The target was an Rrf2 family transcriptional regulator from the FCB group of bacteria.

Target sequence: MSTAFKLSEAVSIAIHSMMLITQSSSMINVIQISERLGASKHHVAKILQRLVKEDFLDSIRGPKGGFKLKKKASEITLYDIYKSIEGDLSPEYCVFESKLCPFDKCVMGVSGNKFTAEFVNYLKSETLDKYQNLK

Starting minibinder: GLSEEEFEDEMYEAAEEFLHELVAELGLTKEQEEGILLLFMNIMMIDEDDDDIILAKGEEILEEYKEMMGPEMDEAMDEFWNWFVARFRYLRSQ

Folding the sequences together gives this model.
């Protein structure tokens, strides 16, 4: 464990794909996204399908098709995207990931819940339109 | 009995393996491989509950791609479709 938080590759692909789609003046397809991310086109494809199913994206069929936002960029938070991939963050997450805890009360509970709450609040405060002009 | 998520995961994993082998077998170009991936994604996005309707609509999309990509792709497209139908029905029966 080399960081306080572990974000999955799936979440990374989802968030960065959404940012790329938000920045595009035209539709962008899975091949273009996978090349921009340096990620497996098969993995990107699966994540984009999930985002369409979750109503973040419209998919336009055909070889010149691609993806575009179904909602306004200002209405999509980073938390919305995170949740669509991983589900809600649990405030009861044990930072040790241990089933051997002998105590009635988590020794990290107050601090761990604060980190989770702050992380969730950050993700909820960040909308896609804030990233529309990133380089 | 796979969940929808498990079914999709299995289909994408199997498709990656199949497409890698198809490229090697038929000597497909990068562009040709990407066309089949796009075809696969479009079929997987069909919003229907009935498996026979999904496969009928999938075949319509297949024919659209065969027209667009030209007759040199017919063998690859037919191999893809035969694989897709078999894998789809297998995983749906689980």
């Amino acid at each position: 464990m080399s960081t306080a938080f572990k974000l999955s590759e799936a979440v990374s692909i989802a968030i960065h794909s959404m940012m790329l789609i938000t920045q595009s003046s035209s539709m962008i397809n899975v091949i273009q996204i996978s090349e921009r991310l340096g990620a497996s086109k098969h993995h990107v494809a699966k994540i984009l399908q999930r985002l369409v199913k979750e109503d973040f994206l419209d998919s336009i069929r055909g070889p010149k098709g691609g993806f575009k936002l179904k909602k306004k960029a200002s209405e999509i938070t980073l938390y919305d995207i995170y949740k669509s991939i991983e589900g809600d963050l649990s405030p009861e997450y044990c930072v040790f990931e241990s089933k051997l805890c002998p105590f009635d009360k988590c020794v990290m509970g107050v601090s761990g819940n604060k980190f989770t709450a702050e992380f969730v609040n950050y993700l909820k405060s960040e909308t896609l339109d804030k990233y529309q002009n990133l380089k | 009995g796979l969940s929808e998520e498990e079914f999709e995961d299995e289909m994408y994993e199997a498709a990656e393996e199949f497409l890698h082998e198809l490229v090697a077998e038929l000597g497909l170009t990068k562009e040709q491989e990407e066309g089949i991936l796009l075809l696969f994604m479009n079929i997987m996005m069909i919003d229907e509950d009935d498996d026979d309707i999904i496969l009928a609509k999938g075949e319509e999309i297949l024919e659209e791609y065969k027209e667009m990509m030209g007759p040199e792709m017919d063998e690859a497209m037919d191999e893809f479709w035969n694989w897709f139908v078999a894998r789809f029905r297998y995983l749906r029966s689980q």

All structures and outcomes here were computed rather than measured, with each effect judged by comparing predicted interfaces.

The first mutant combined E5D in helix 1 with M45R in helix 2, and it ranked far lower than the starting design, which remained the baseline. Binder E5 had formed a salt bridge with target R50, while M45 had rested against target Q49, V52 and F67. The mutant could not be placed reliably. A charge on that largely hydrophobic patch was a plausible culprit, but neither mutation was tested alone.

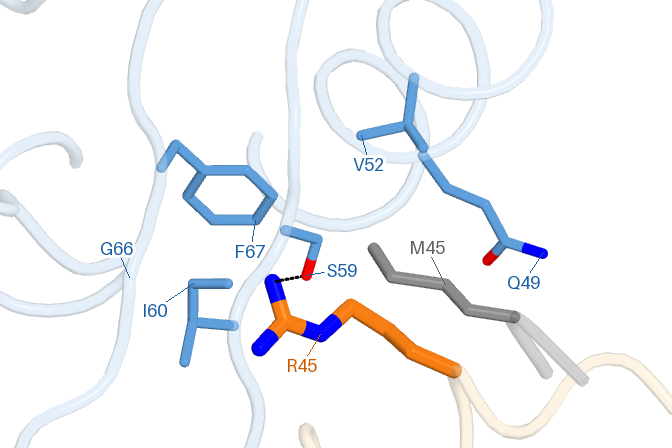
M45R near target Q49, V52 and F67, with the old side chain gray, the new one orange and target residues blue. Each close-up shows one of several predicted models, with close polar atoms joined by dashes; the text counts only contacts that most of the models share.

With Y12F in helix 1 and E64L in helix 3, predicted affinity decreased. Binder F12 still lay against target A45, K46 and Q49, but had no hydroxyl to hydrogen-bond with Q49. L64 gave up the salt bridge to target R61. Either polar loss could have been responsible.

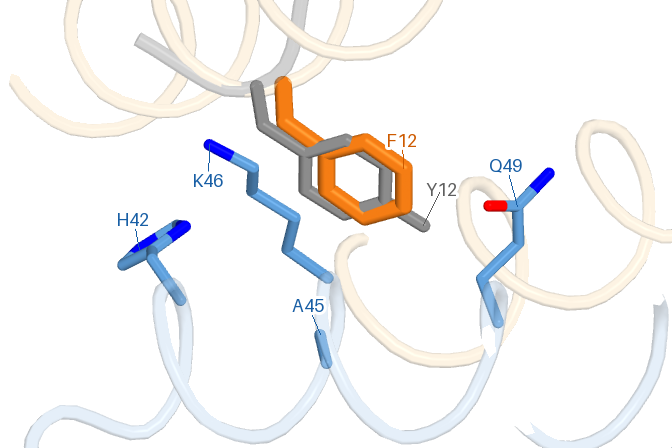
Y12F beside target H42, A45, K46 and Q49.

H20D, in helix 1, strengthened the modelled interaction and became the baseline. Neither histidine nor aspartate made a lasting contact with the target here, so the contacts did not explain the gain.

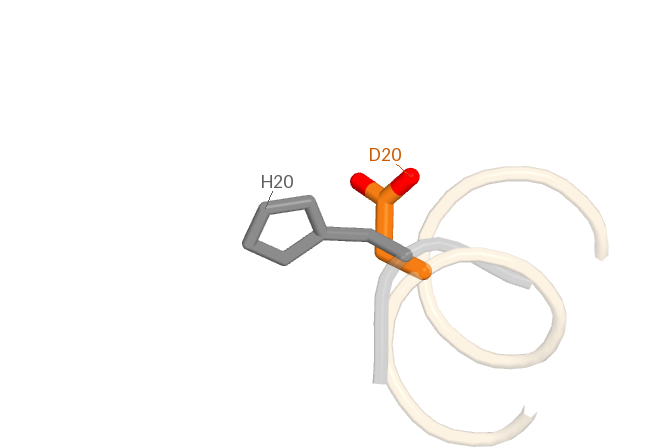
H20D, with no target residue close enough to draw.

E34W in helix 2 ranked far lower. The glutamate had touched target I31 and sat near the like charge of target E35. Tryptophan removed that charge and lay against target N29 and I31, but binder M45 lost contact with target F67. The bulky ring may have fitted poorly in this binding orientation.

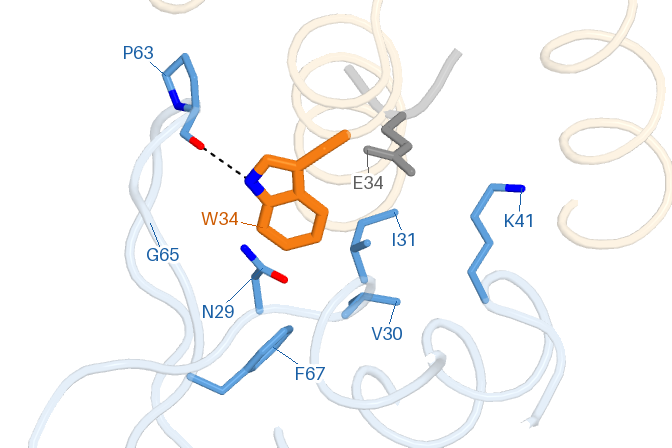
E34W among target N29, V30, I31 and F67.

Shortening a helix 1 side chain with E16D weakened the modelled interaction. Both acids lay against target H42, so the contacts offered no clear reason, although glutamate's extra reach may have mattered.

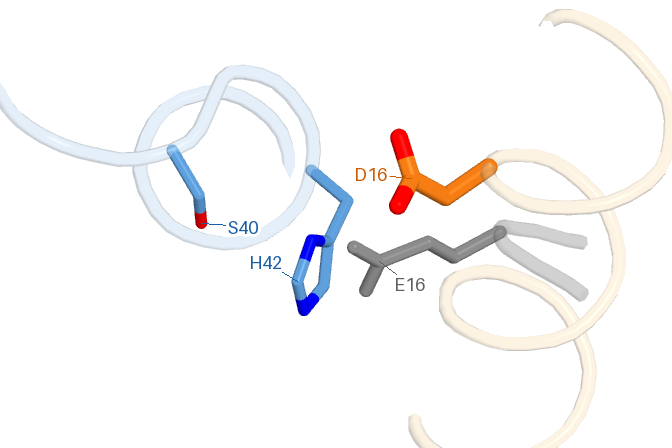
E16D next to target S40 and H42.

Predicted affinity fell sharply with M44L in helix 2. Both side chains only grazed target Q49 and K53. Binder Y65 and M68 gained contacts with target G62, and nothing visible accounted for so large a drop.

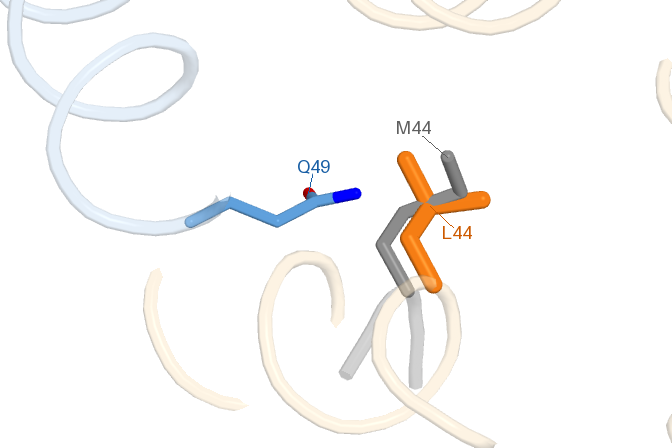
M44L near target Q49.

E34W was then paired with N42E, also in helix 2, and this mutant ranked higher, so both mutations joined H20D in the baseline. Where N42 had merely touched target R61, E42 formed a salt bridge. The binder shifted, settling W34 against target N29, V30, G66 and F67, while binder E16 gained a hydrogen bond to the backbone of target H42. Since E34W alone had ranked far lower, N42E made the difference, perhaps by favoring an orientation with room for the ring. Whether tryptophan itself helped remained untested.

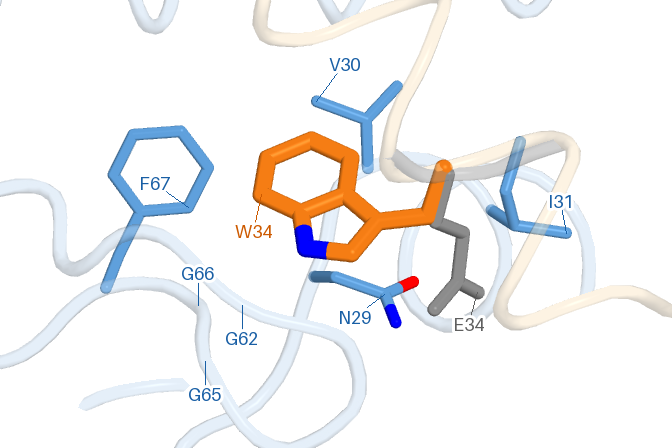
E34W near target N29, V30, G66 and F67, with the old binder laid onto the new pose.

E13D in helix 1 left predicted affinity about the same and was not kept. The shorter acid hydrogen-bonded to target H42 instead of leaning on it, while binder E16 lost its bond to that residue's backbone and its contact with target K41. The gains and losses may have cancelled.

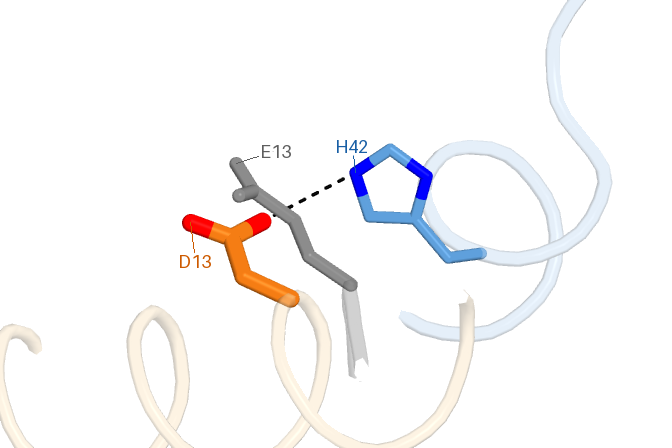
E13D beside target H42.

Combining Y12L in helix 1 with M41T in helix 2 made the modelled interaction much weaker. Binder Y12 had covered target A45, K46 and Q49, and M41 had reached target V30, A45 and Q49. L12 only brushed target H42, and T41 held no consistent contact. The smaller side chains probably left the surface around target A45 poorly covered, though their effects could not be separated.

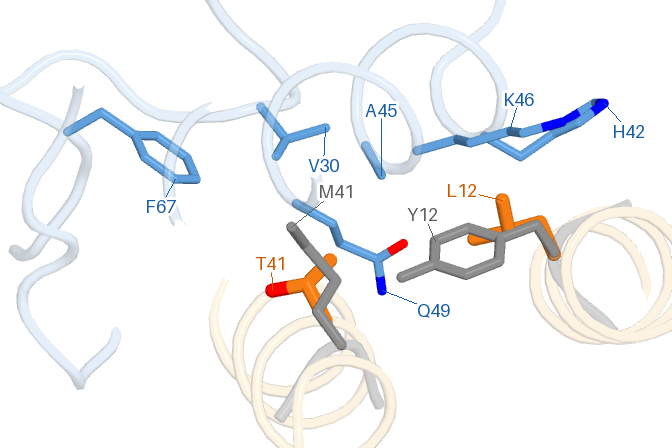
Y12L and M41T with target V30, H42, A45, K46 and Q49.

The helix 1 double mutant E13R and E16H ranked far below the baseline. Binder R13 scarcely reached target H42, which E13 had rested on. H16 still touched target K41 and H42 but lacked glutamate's hydrogen bonds to the H42 side chain and backbone. Acids seemed better suited to this lysine and histidine patch.

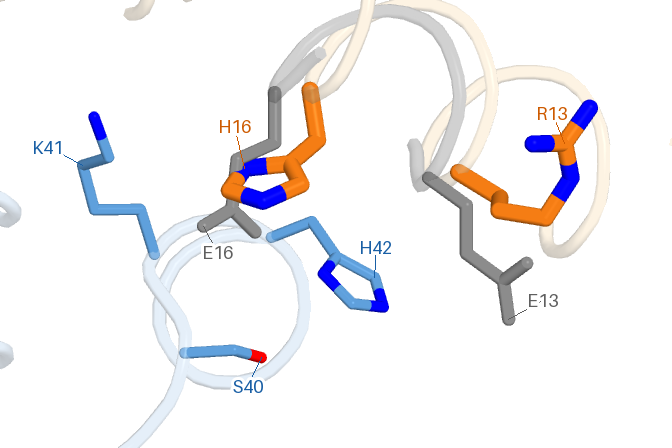
E16H and E13R facing target S40, K41 and H42.

M44T in helix 2 together with Y65W in helix 3 lowered predicted affinity. Locally both added contacts: T44 hydrogen-bonded to target Q49, and W65 touched target G62 as well as R61. However, binder E13 and E16 lost contacts around target K41 and H42, which may have outweighed those additions.

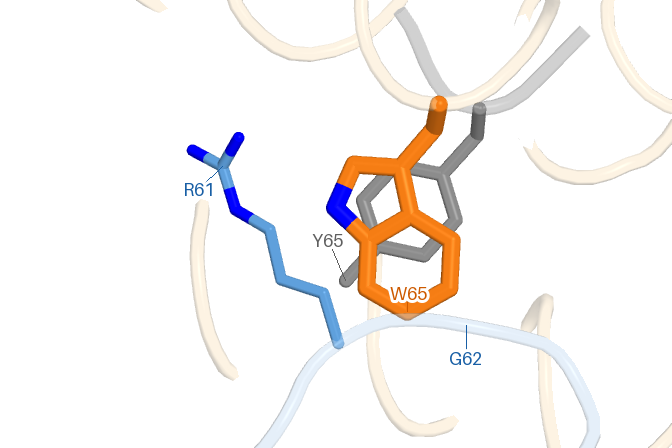
Y65W alongside target R61 and G62.

The modelled interaction became far weaker with E33W in helix 2. Glutamate had both touched target I31 and formed a salt bridge with target K41. Tryptophan lay against both but could not pair with the charge, and binder E13 and E16 again lost contacts. That suggested the acid mattered more here than extra surface.

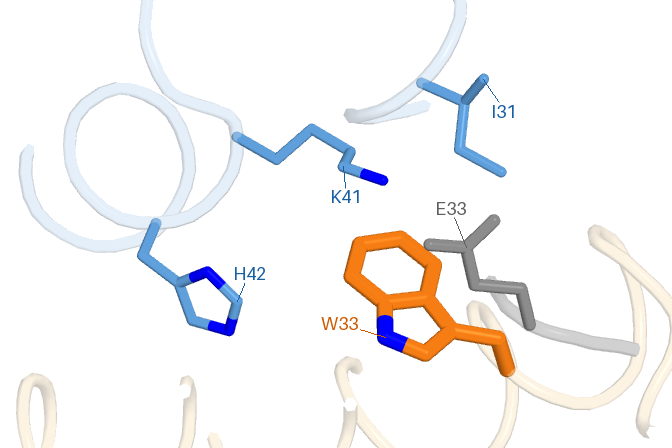
E33W near target I31, K41 and H42.

D9Y in helix 1 plus M41F in helix 2 cut predicted affinity steeply. Y9 lost the aspartate's salt bridge to target K46. Binder F41 kept target V30 and A45 but traded Q49 for target K41, and the binder shifted, pulling Y12 off target A45 and K46. The missing charge, the rigid ring or both may have displaced it.

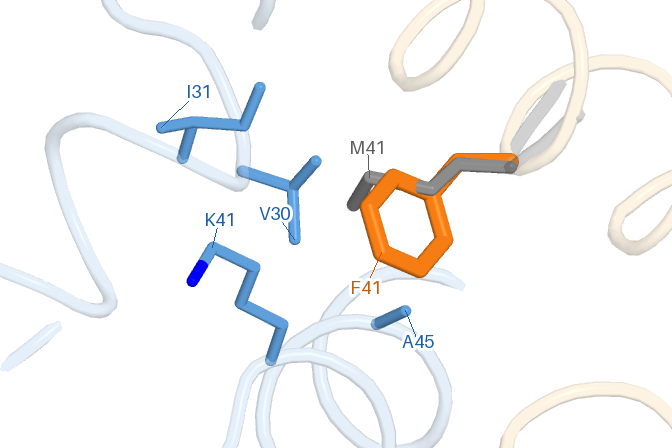
M41F among target V30, I31, K41 and A45, with the old binder laid onto the new pose.

Y65E in helix 3 ranked much lower. The tyrosine had lain against target R61, whereas glutamate hardly touched it and formed no salt bridge despite the opposite charge. Binder M68 also lost target R61 and G62. This position appeared to need a broad packing surface more than an acid.

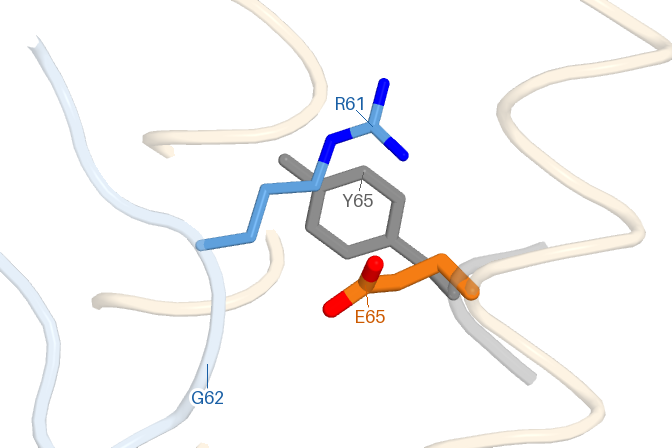
Y65E beside target R61 and G62.

Introducing E31K and M44R in helix 2 greatly weakened the modelled interaction. Binder K31 lost the glutamate's contact with target P63, and R44 brought a positive charge close to target K53. The binder shifted, and E13 and E16 lost contacts at target H42. Repulsion was a reasonable suspect, but it was not isolated.

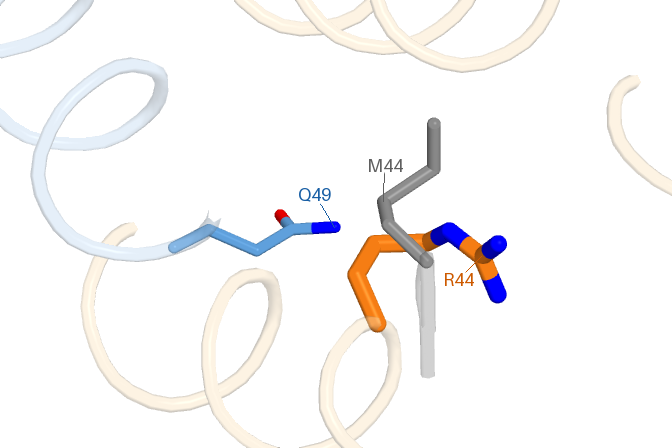
M44R near target Q49.

Predicted affinity increased with K30N in helix 2, which was carried into the baseline. The lysine had formed a salt bridge with target E35, while asparagine only skimmed target I31 and E35. The contacts did not explain the improvement, but that salt bridge was evidently dispensable in the model.

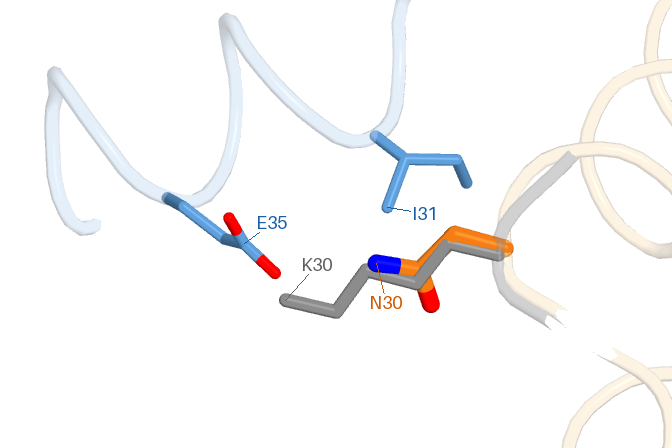
K30N next to target I31 and E35.

L26F in helix 1 ranked far lower. Neither residue kept in contact with the target, although binder E31 and W34 gained contacts along the target loop from P63 to G65. The cause was unclear, but the larger ring might have disturbed the binder's own packing.

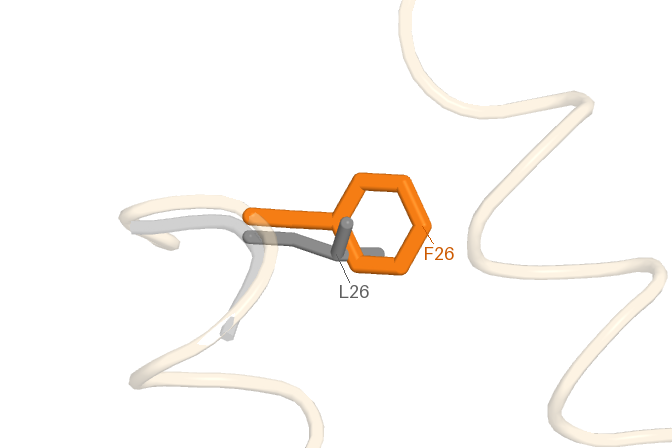
L26F, with no target residue near enough to show.

With N30W in helix 2, the modelled interaction got much weaker. Tryptophan pressed against target I31 and Q32, where asparagine had made only glancing contact. Taken with the lysine result, this suggested that a small, lightly engaged side chain suited the position better than a long or bulky one.

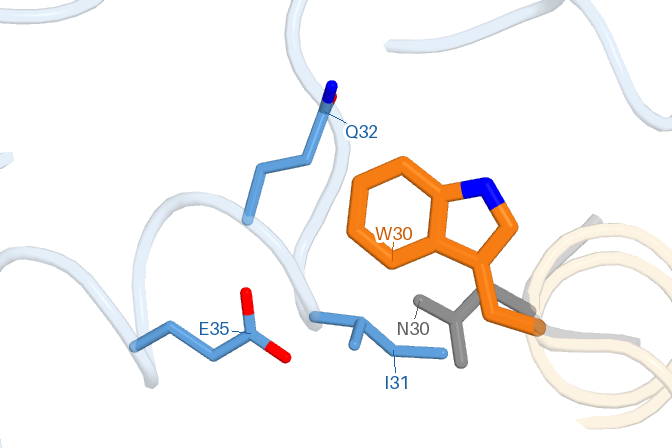
N30W beside target I31, Q32 and E35.

The best design overall carried H20D, K30N, E34W and N42E. It ranked far higher than the start, and its interface was predicted with confidence.

Final sequence: GLSEEEFEDEMYEAAEEFLDELVAELGLTNEQEWGILLLFMEIMMIDEDDDDIILAKGEEILEEYKEMMGPEMDEAMDEFWNWFVARFRYLRSQ

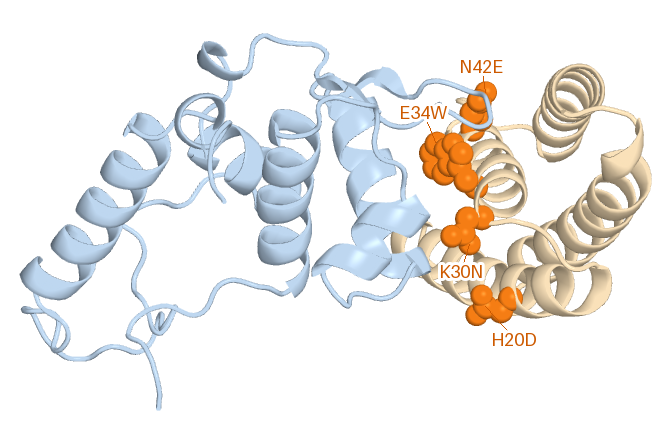
The final complex, with the target pale blue, the binder pale orange and side chains that differ from the start as orange spheres.

For this target, the predictions favored acidic binder residues facing its basic side chains: D9 at target K46, D20 and E33 at target K41, and E42 and E64 at target R61. At target H42, they preferred glutamate to aspartate in binder position 16, while position 13 accepted either acid.

They also favored substantial packing side chains alongside those charges. Binder Y12 covered target A45 and K46 and hydrogen-bonded to Q49, the flexible M41 and M45 lay along the same target helix, and Y65 and M68 rested on target R61. Binder W34 fitted against target V30 and F67, but was favored only together with E42. The evidence for binder positions 9, 12, 41, 45 and 64 came from double mutants, so their individual importance was less certain.

The predictions argued for keeping binder L26 and M44, and for a small polar residue at position 30. They disfavored mutants that added positive charge at the interface, shrank the central packing residues, or replaced a salt-bridging acid with a hydrophobic side chain.